# Side-chain replacements in a nanobody modelled against bacterial thioredoxin

The target was a bacterial thioredoxin, a small protein that reduces disulfide bonds in other proteins. The site comprised two helical stretches and the exposed edge of a neighbouring β-strand. The binder was a 114-residue nanobody (VHH), numbered here sequentially rather than by an antibody scheme. All structures and changes in binding came from computational prediction, and none was measured in the laboratory.

Target sequence: MVLKFTDANFEDEVINSDMPVLVDFWAEWCGPCRMIAPIIERLAIDYLGQVKVGKLNVDENRETAIALGIMSIPTVMIFKDGKVLDTIIGYQPENVFREKIEKALKK

Starting binder sequence: QVQLVESGGGLVQAGGSLRLSCAASGSIASYFTPGWYRQAPGKQRELVAAIFRGGSIVYADSVKGRFTLSRDNAKNTVYLQMNSLKPEDTAVYYCNVYGEGDYWGQGTQVTVSS

In the starting model, the binder's CDR2 lay against target F10, E11, I15 and N16 and reached the strand edge at target G82 and V84. CDR1, CDR3 and several framework residues met the helical stretch from target E63 to L68. Each trial was compared with the parent, meaning the best design up to that point. Replacements always refer to binder positions.

## Trial 1. D102→N

Relative to the parent, D102→N in CDR3 made the predicted interaction with the target stronger. Both side chains packed against target I66. Elsewhere, binder D61 gained a salt bridge to target K83, while binder K64 gained a hydrogen bond to the target D81 backbone and lost its proximity to the like-charged target K107. Removing a negative charge beside a hydrophobic residue may have helped, although the unchanged local contact did not establish this. N102 was carried forward.

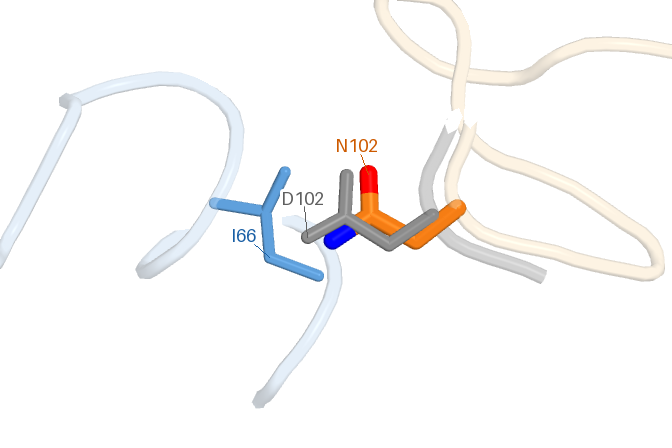
D102→N beside target I66, with the old side chain in gray, the new one in orange and the target in blue. Each close-up shows one of several predicted models, with close polar atoms joined by dashes; only those that persist from model to model count as bonds in the text.

## Trial 2. Y98→N

The CDR3 replacement Y98→N was predicted to hurt binding. Tyrosine had hydrogen-bonded to target R62 and packed against target R62, E63 and I66. The shorter asparagine retained E63 and I66 and bonded to the E63 backbone, but no longer reached R62. Binder F52 also lost target T64, and the bonds gained in trial 1 disappeared. In this parent, the new hydrogen bond apparently did not offset the losses, and Y98 was kept.

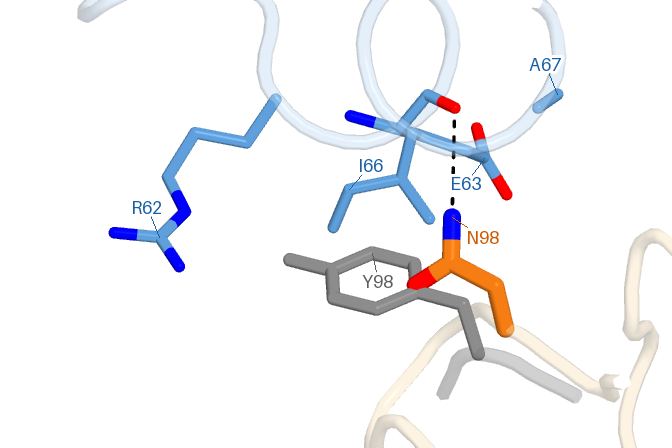
Y98→N with target R62, E63, I66 and A67.

## Trial 3. A50→Y

When A50→Y was introduced into CDR2, predicted affinity fell sharply. Tyrosine contacted target A67, as alanine had, but binder T33 lost target E63, binder Y37 lost its hydrogen bond to the target I66 backbone, and binder L47 lost target L68. The large ring probably pushed the neighbouring binder surface away from the helix. The replacement was discarded.

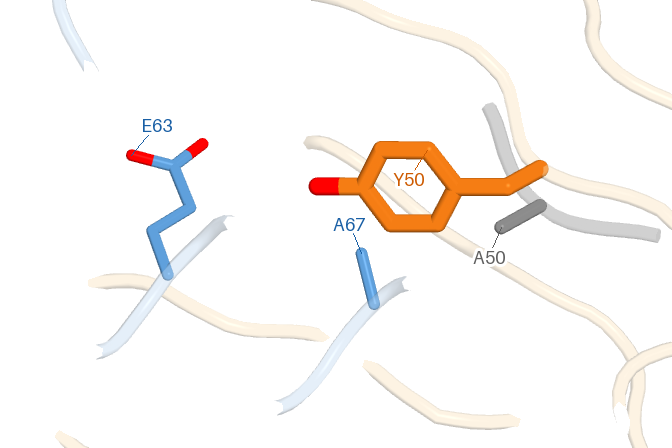
A50→Y with target E63 and A67.

## Trial 4. F52→W and R53→K

Following F52→W and R53→K in CDR2, the binder was expected to bind much less tightly. Phenylalanine had bridged both helical stretches, contacting target F10, E11, I15, T64, A67 and L68, whereas tryptophan retained only F10, E11 and A67. Arginine's salt bridge to target E63 gave way to a marginal lysine contact with target E11, and binder T33 also lost E63. Either poorer packing or the missing ion pair could have contributed. Neither replacement was kept.

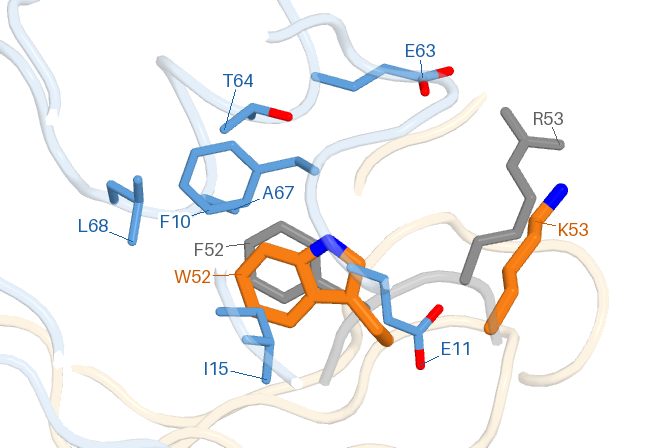
F52→W and R53→K with target F10, E11, I15, E63, T64, A67 and L68.

## Trial 5. F52→V

Compared with the parent, F52→V made the modelled interaction far weaker. The variant could not be placed reliably on the target, so no new contacts could be assigned. Valine is hydrophobic but short and branched, and presumably could not span the surface between target I15 and L68 as the phenyl ring had. F52 was retained.

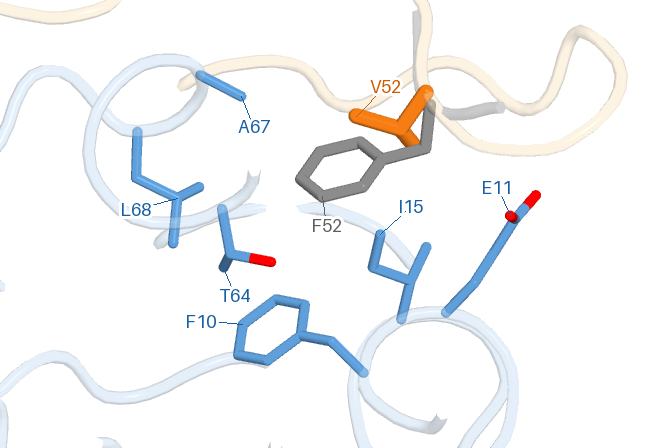
F52→V overlaid on the parent's pose, with target F10, E11, I15, T64, A67 and L68.

## Trial 6. F52→N and V58→Y

The CDR2 pair F52→N and V58→Y was predicted to harm binding severely. No dependable binding orientation emerged. Asparagine put a polar amide where a ring had covered largely hydrophobic target residues, and tyrosine added bulk where valine had rested on target I15. Their effects could not be separated, and both were discarded.

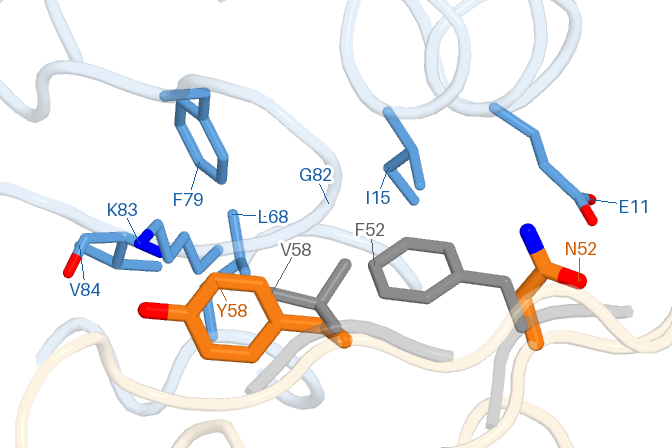
F52→N and V58→Y overlaid on the parent's pose, with target E11, I15, L68, F79, G82, K83 and V84.

## Trial 7. T33→V and F52→L

With T33→V in CDR1 and F52→L in CDR2, computed affinity dropped steeply. The position of the binder became uncertain. Threonine had packed against target E63 and A67, and valine preserved its shape while removing the hydroxyl. Leucine kept position 52 hydrophobic but lacked the flat ring. This trial alone could not apportion the loss, and the parent was unchanged.

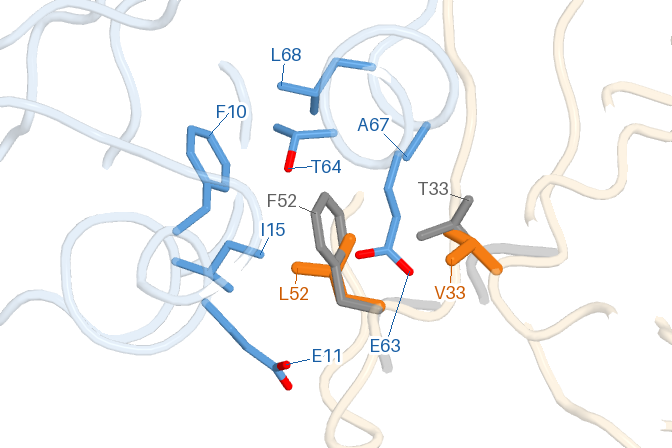
T33→V and F52→L overlaid on the parent's pose, with target F10, E11, I15, E63, T64, A67 and L68.

## Trial 8. Y59→H

After Y59→H in CDR2, the binder was predicted to bind about as tightly as the parent. Both residues formed backbone-to-backbone hydrogen bonds with target G82 and V84. Such pairing along a strand edge does not directly involve the side chain, which probably explained the tolerance. The replacement was not adopted.

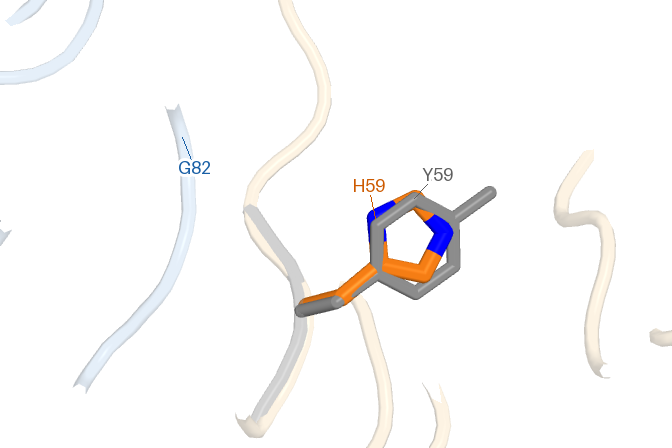
Y59→H beside target G82.

## Trial 9. N96→K

Relative to the parent, N96→K in CDR3 greatly weakened the predicted interaction. Asparagine had only grazed target I66, while lysine hydrogen-bonded to its backbone. However, binder Y37 lost its own bond to that backbone, and binder Y98 lost its packing against target R62. The long, charged side chain may have displaced its neighbours while bringing a charge into a poorly solvated space. N96 was retained.

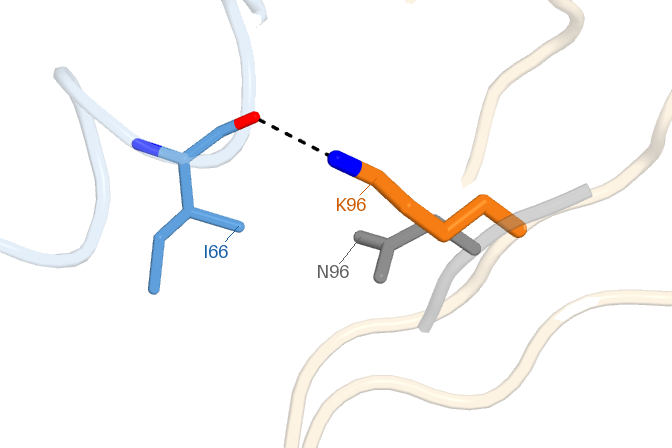
N96→K beside target I66.

## Trial 10. G54→S and I57→T

Together, G54→S and I57→T in CDR2 were predicted to impair binding heavily. The model gave no trustworthy arrangement of the complex. G54 had hydrogen-bonded through its backbone to target E11, and I57 had lightly contacted target I15 and G82. Serine may have disfavoured a turn conformation accessible to glycine, but an effect of threonine could not be excluded. Both were discarded.

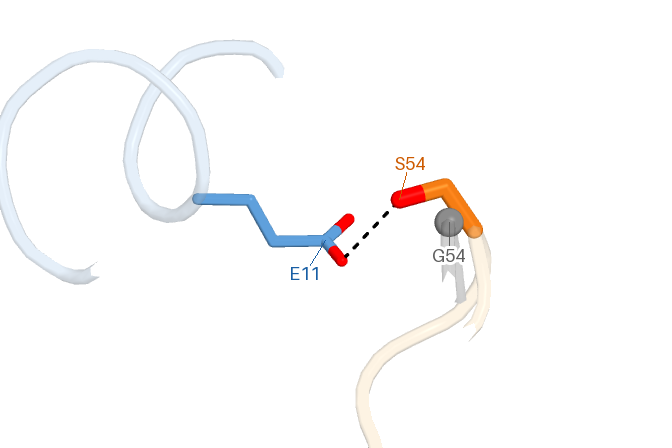
G54→S beside target E11.

## Trial 11. F52→W

When F52→W was introduced alone, predicted affinity fell markedly. No reliable pose replaced the one in which phenylalanine had bridged the target helices. Tryptophan was therefore sufficient for a large loss without the R53→K of trial 4. Aromatic character was evidently not enough, perhaps because the indole was too large for the space. F52 was kept.

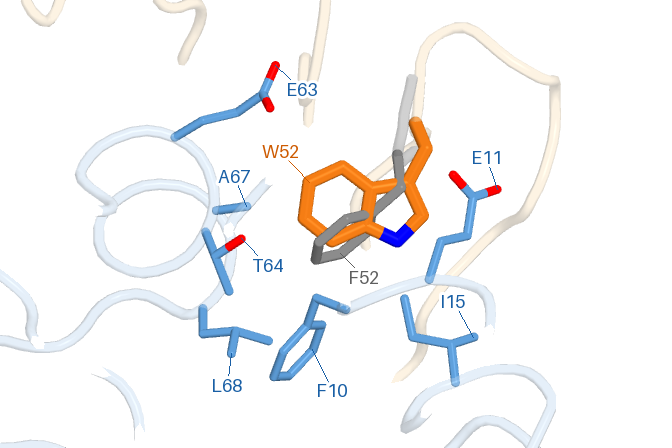
F52→W overlaid on the parent's pose, with target F10, E11, I15, E63, T64, A67 and L68.

## Trial 12. S56→F and Y98→V

Following S56→F in CDR2 and Y98→V in CDR3, the binder was expected to bind far less tightly. Its placement could not be resolved with confidence. Serine had hydrogen-bonded to target E11 and N16, in a polar spot that a phenyl ring might crowd. Valine could supply neither the reach of Y98 nor its hydrogen bond to target R62. Neither effect was isolated, and the pair was dropped.

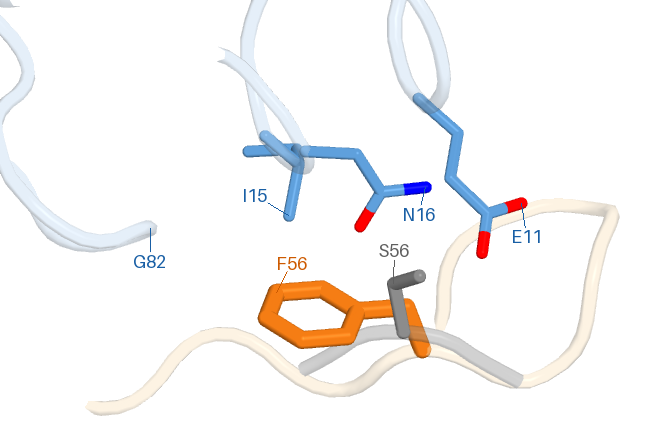
S56→F with target E11, I15, N16 and G82.

## Trial 13. F52→L

Against the parent, F52→L alone made the computed interaction much weaker. The variant again lacked a well-defined pose, showing that T33→V had not been needed for the loss in trial 7. Together with the valine and tryptophan results, this suggested that the surface around target F10 and I15 selected for shape as well as hydrophobicity. The parent was retained.

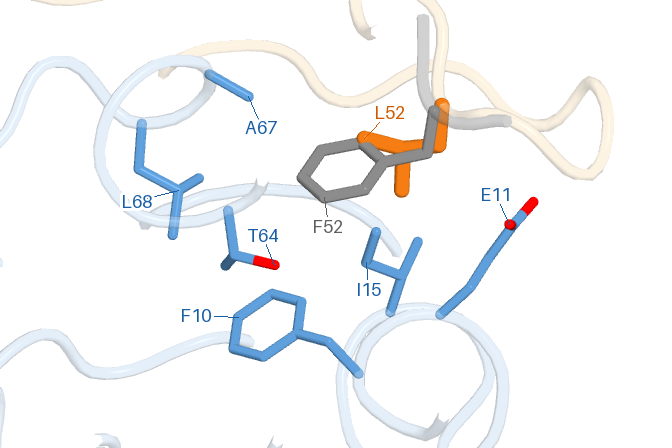
F52→L overlaid on the parent's pose, with target F10, E11, I15, T64, A67 and L68.

## Trial 14. F32→N

The CDR1 replacement F32→N left predicted binding essentially unchanged. Phenylalanine had packed against target E63, and asparagine maintained that contact while adding a hydrogen bond. An amide suits a carboxylate partner, but the new bond may merely have balanced the smaller packing surface. It was not carried forward.

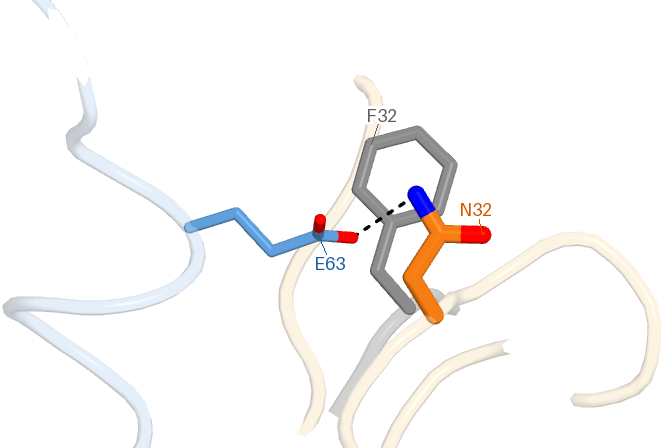
F32→N beside target E63.

## Trial 15. Y59→K

When Y59→K was placed in CDR2, predicted affinity rose. Lysine preserved the backbone pairing with target G82 and V84 and made no new contact. The salt bridge from binder D61 to target K83 and the hydrogen bond from binder K64 to target D81 were lost, suggesting that these gains from trial 1 were dispensable. The contacts did not explain the improvement. K59 joined N102 in the parent.

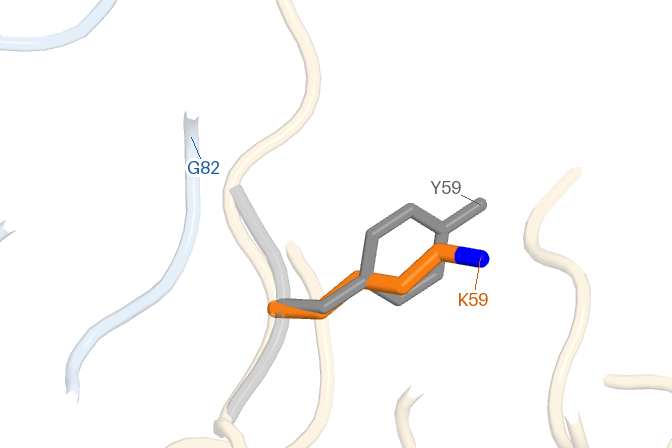
Y59→K beside target G82.

## Trial 16. P34→L and Y98→N

Following P34→L in CDR1 and Y98→N in CDR3, the binder was predicted to bind more tightly. Neither residue at position 34 contacted the target consistently. As in trial 2, N98 gave up target R62, kept I66 and bonded to the E63 backbone, although here it lost the packing against E63. Binder F32 gained target D7 and T64, binder Y37 lost its contacts with target I66 and G69, and binder L47 lost target L68.

Replacing proline may have let CDR1 settle differently. However, P34→L was never tested alone, and the parent had changed since trial 2: it now carried K59, and its Y98 no longer hydrogen-bonded to target R62. Neither replacement could be credited individually, and both were carried forward.

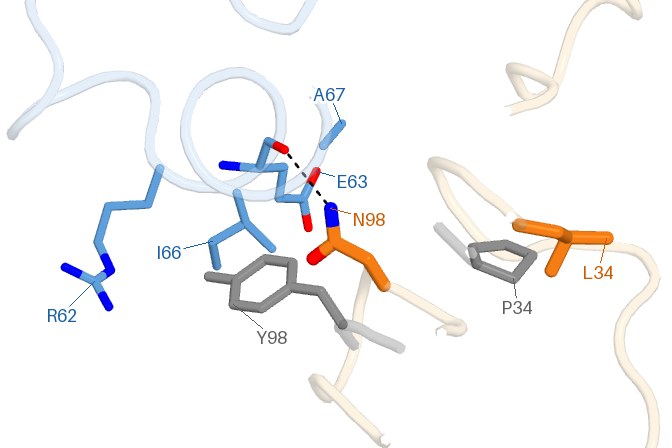
P34→L and Y98→N with target R62, E63, I66 and A67.

## Trial 17. S56→A

Relative to the parent, S56→A made the predicted interaction neither stronger nor weaker. Alanine lost the side-chain hydrogen bonds to target E11 and N16, but kept the backbone bond to E11 and the packing against target E11 and I15. The hydroxyl thus appeared to contribute little net benefit. S56 remained in the parent.

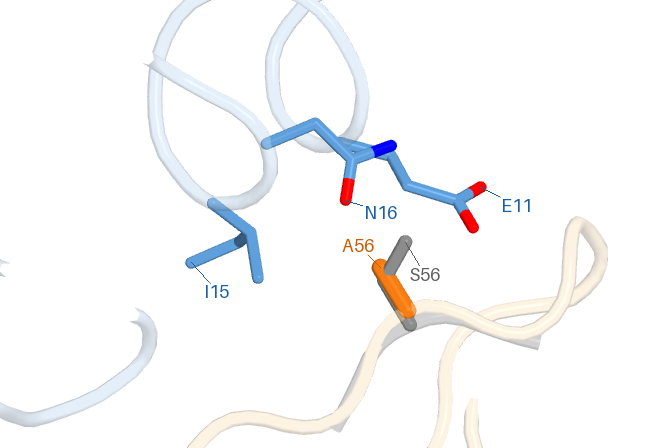
S56→A with target E11, I15 and N16.

## Trial 18. S56→V

The replacement S56→V was predicted to hurt binding. Valine kept the backbone bond to target E11 and packed against target E11, I15 and N16. Because alanine had been tolerated, loss of the hydroxyl was an unlikely sole cause. More probably, the branched side chain crowded the turn or shielded polar target groups from water. It was discarded.

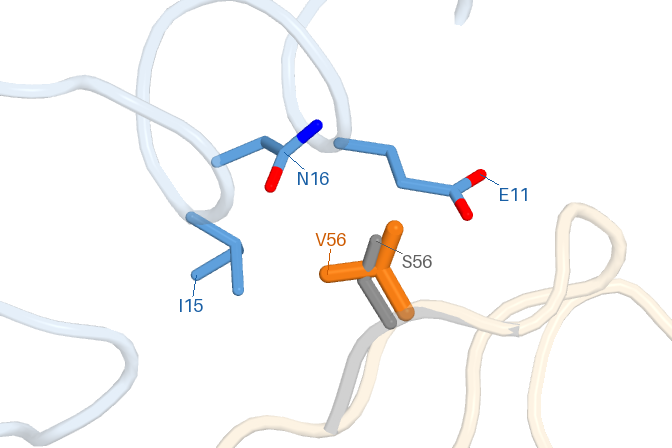
S56→V with target E11, I15 and N16.

## Trial 19. F52→K

When F52→K was introduced, modelled affinity fell sharply. In this parent the ring packed against target F10, E11 and I15, and without it no credible pose was obtained. Although lysine could in principle pair with E11, a flexible, charged side chain was presumably a poor cover for F10 and I15. F52 was retained.

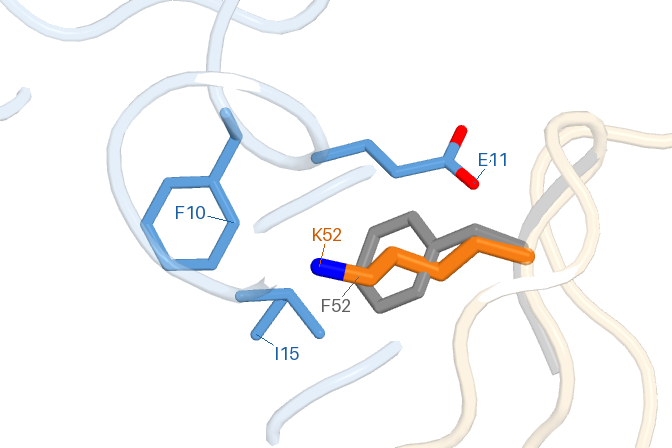
F52→K overlaid on the parent's pose, with target F10, E11 and I15.

## Final design and interface preferences

The best design was that of trial 16, carrying P34→L, Y59→K, Y98→N and D102→N. It was predicted to bind far better than the starting binder, with a confidently modelled interface.

Final binder sequence: QVQLVESGGGLVQAGGSLRLSCAASGSIASYFTLGWYRQAPGKQRELVAAIFRGGSIVKADSVKGRFTLSRDNAKNTVYLQMNSLKPEDTAVYYCNVNGEGNYWGQGTQVTVSS

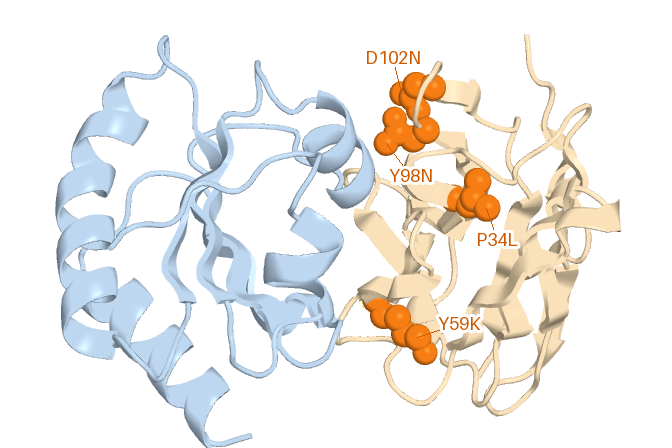
The final complex, with the target in pale blue, the binder in pale orange and side chains that differ from the start as orange spheres.

The predictions favored an interface centred on CDR2, with phenylalanine at binder position 52 covering target F10, E11 and I15. Smaller aliphatic, larger aromatic and charged substitutes all fared much worse. They also favored a compact turn presenting the backbone of binder G54, G55 and position 56 to target E11, with serine or alanine at 56. Binder V58 packed against target I15 and F79, and binder positions 59 and 61 paired with the target strand edge through their backbones. Position 59 accepted varied side chains, with lysine the best of those tried.

Along the target helix bearing E63, I66 and A67, the final model placed binder F32, T33 and Y37. Here the predictions favored neutral asparagine over aspartate at binder 102, and asparagine at 98 only in the design that also carried L34 and K59. They argued against a bulky ring at binder 50, lysine at 96 and valine at 56. An added hydrogen bond did not by itself improve predicted binding, so the preferred binder was one that preserved the phenyl fit and backbone pairing without crowding either helix.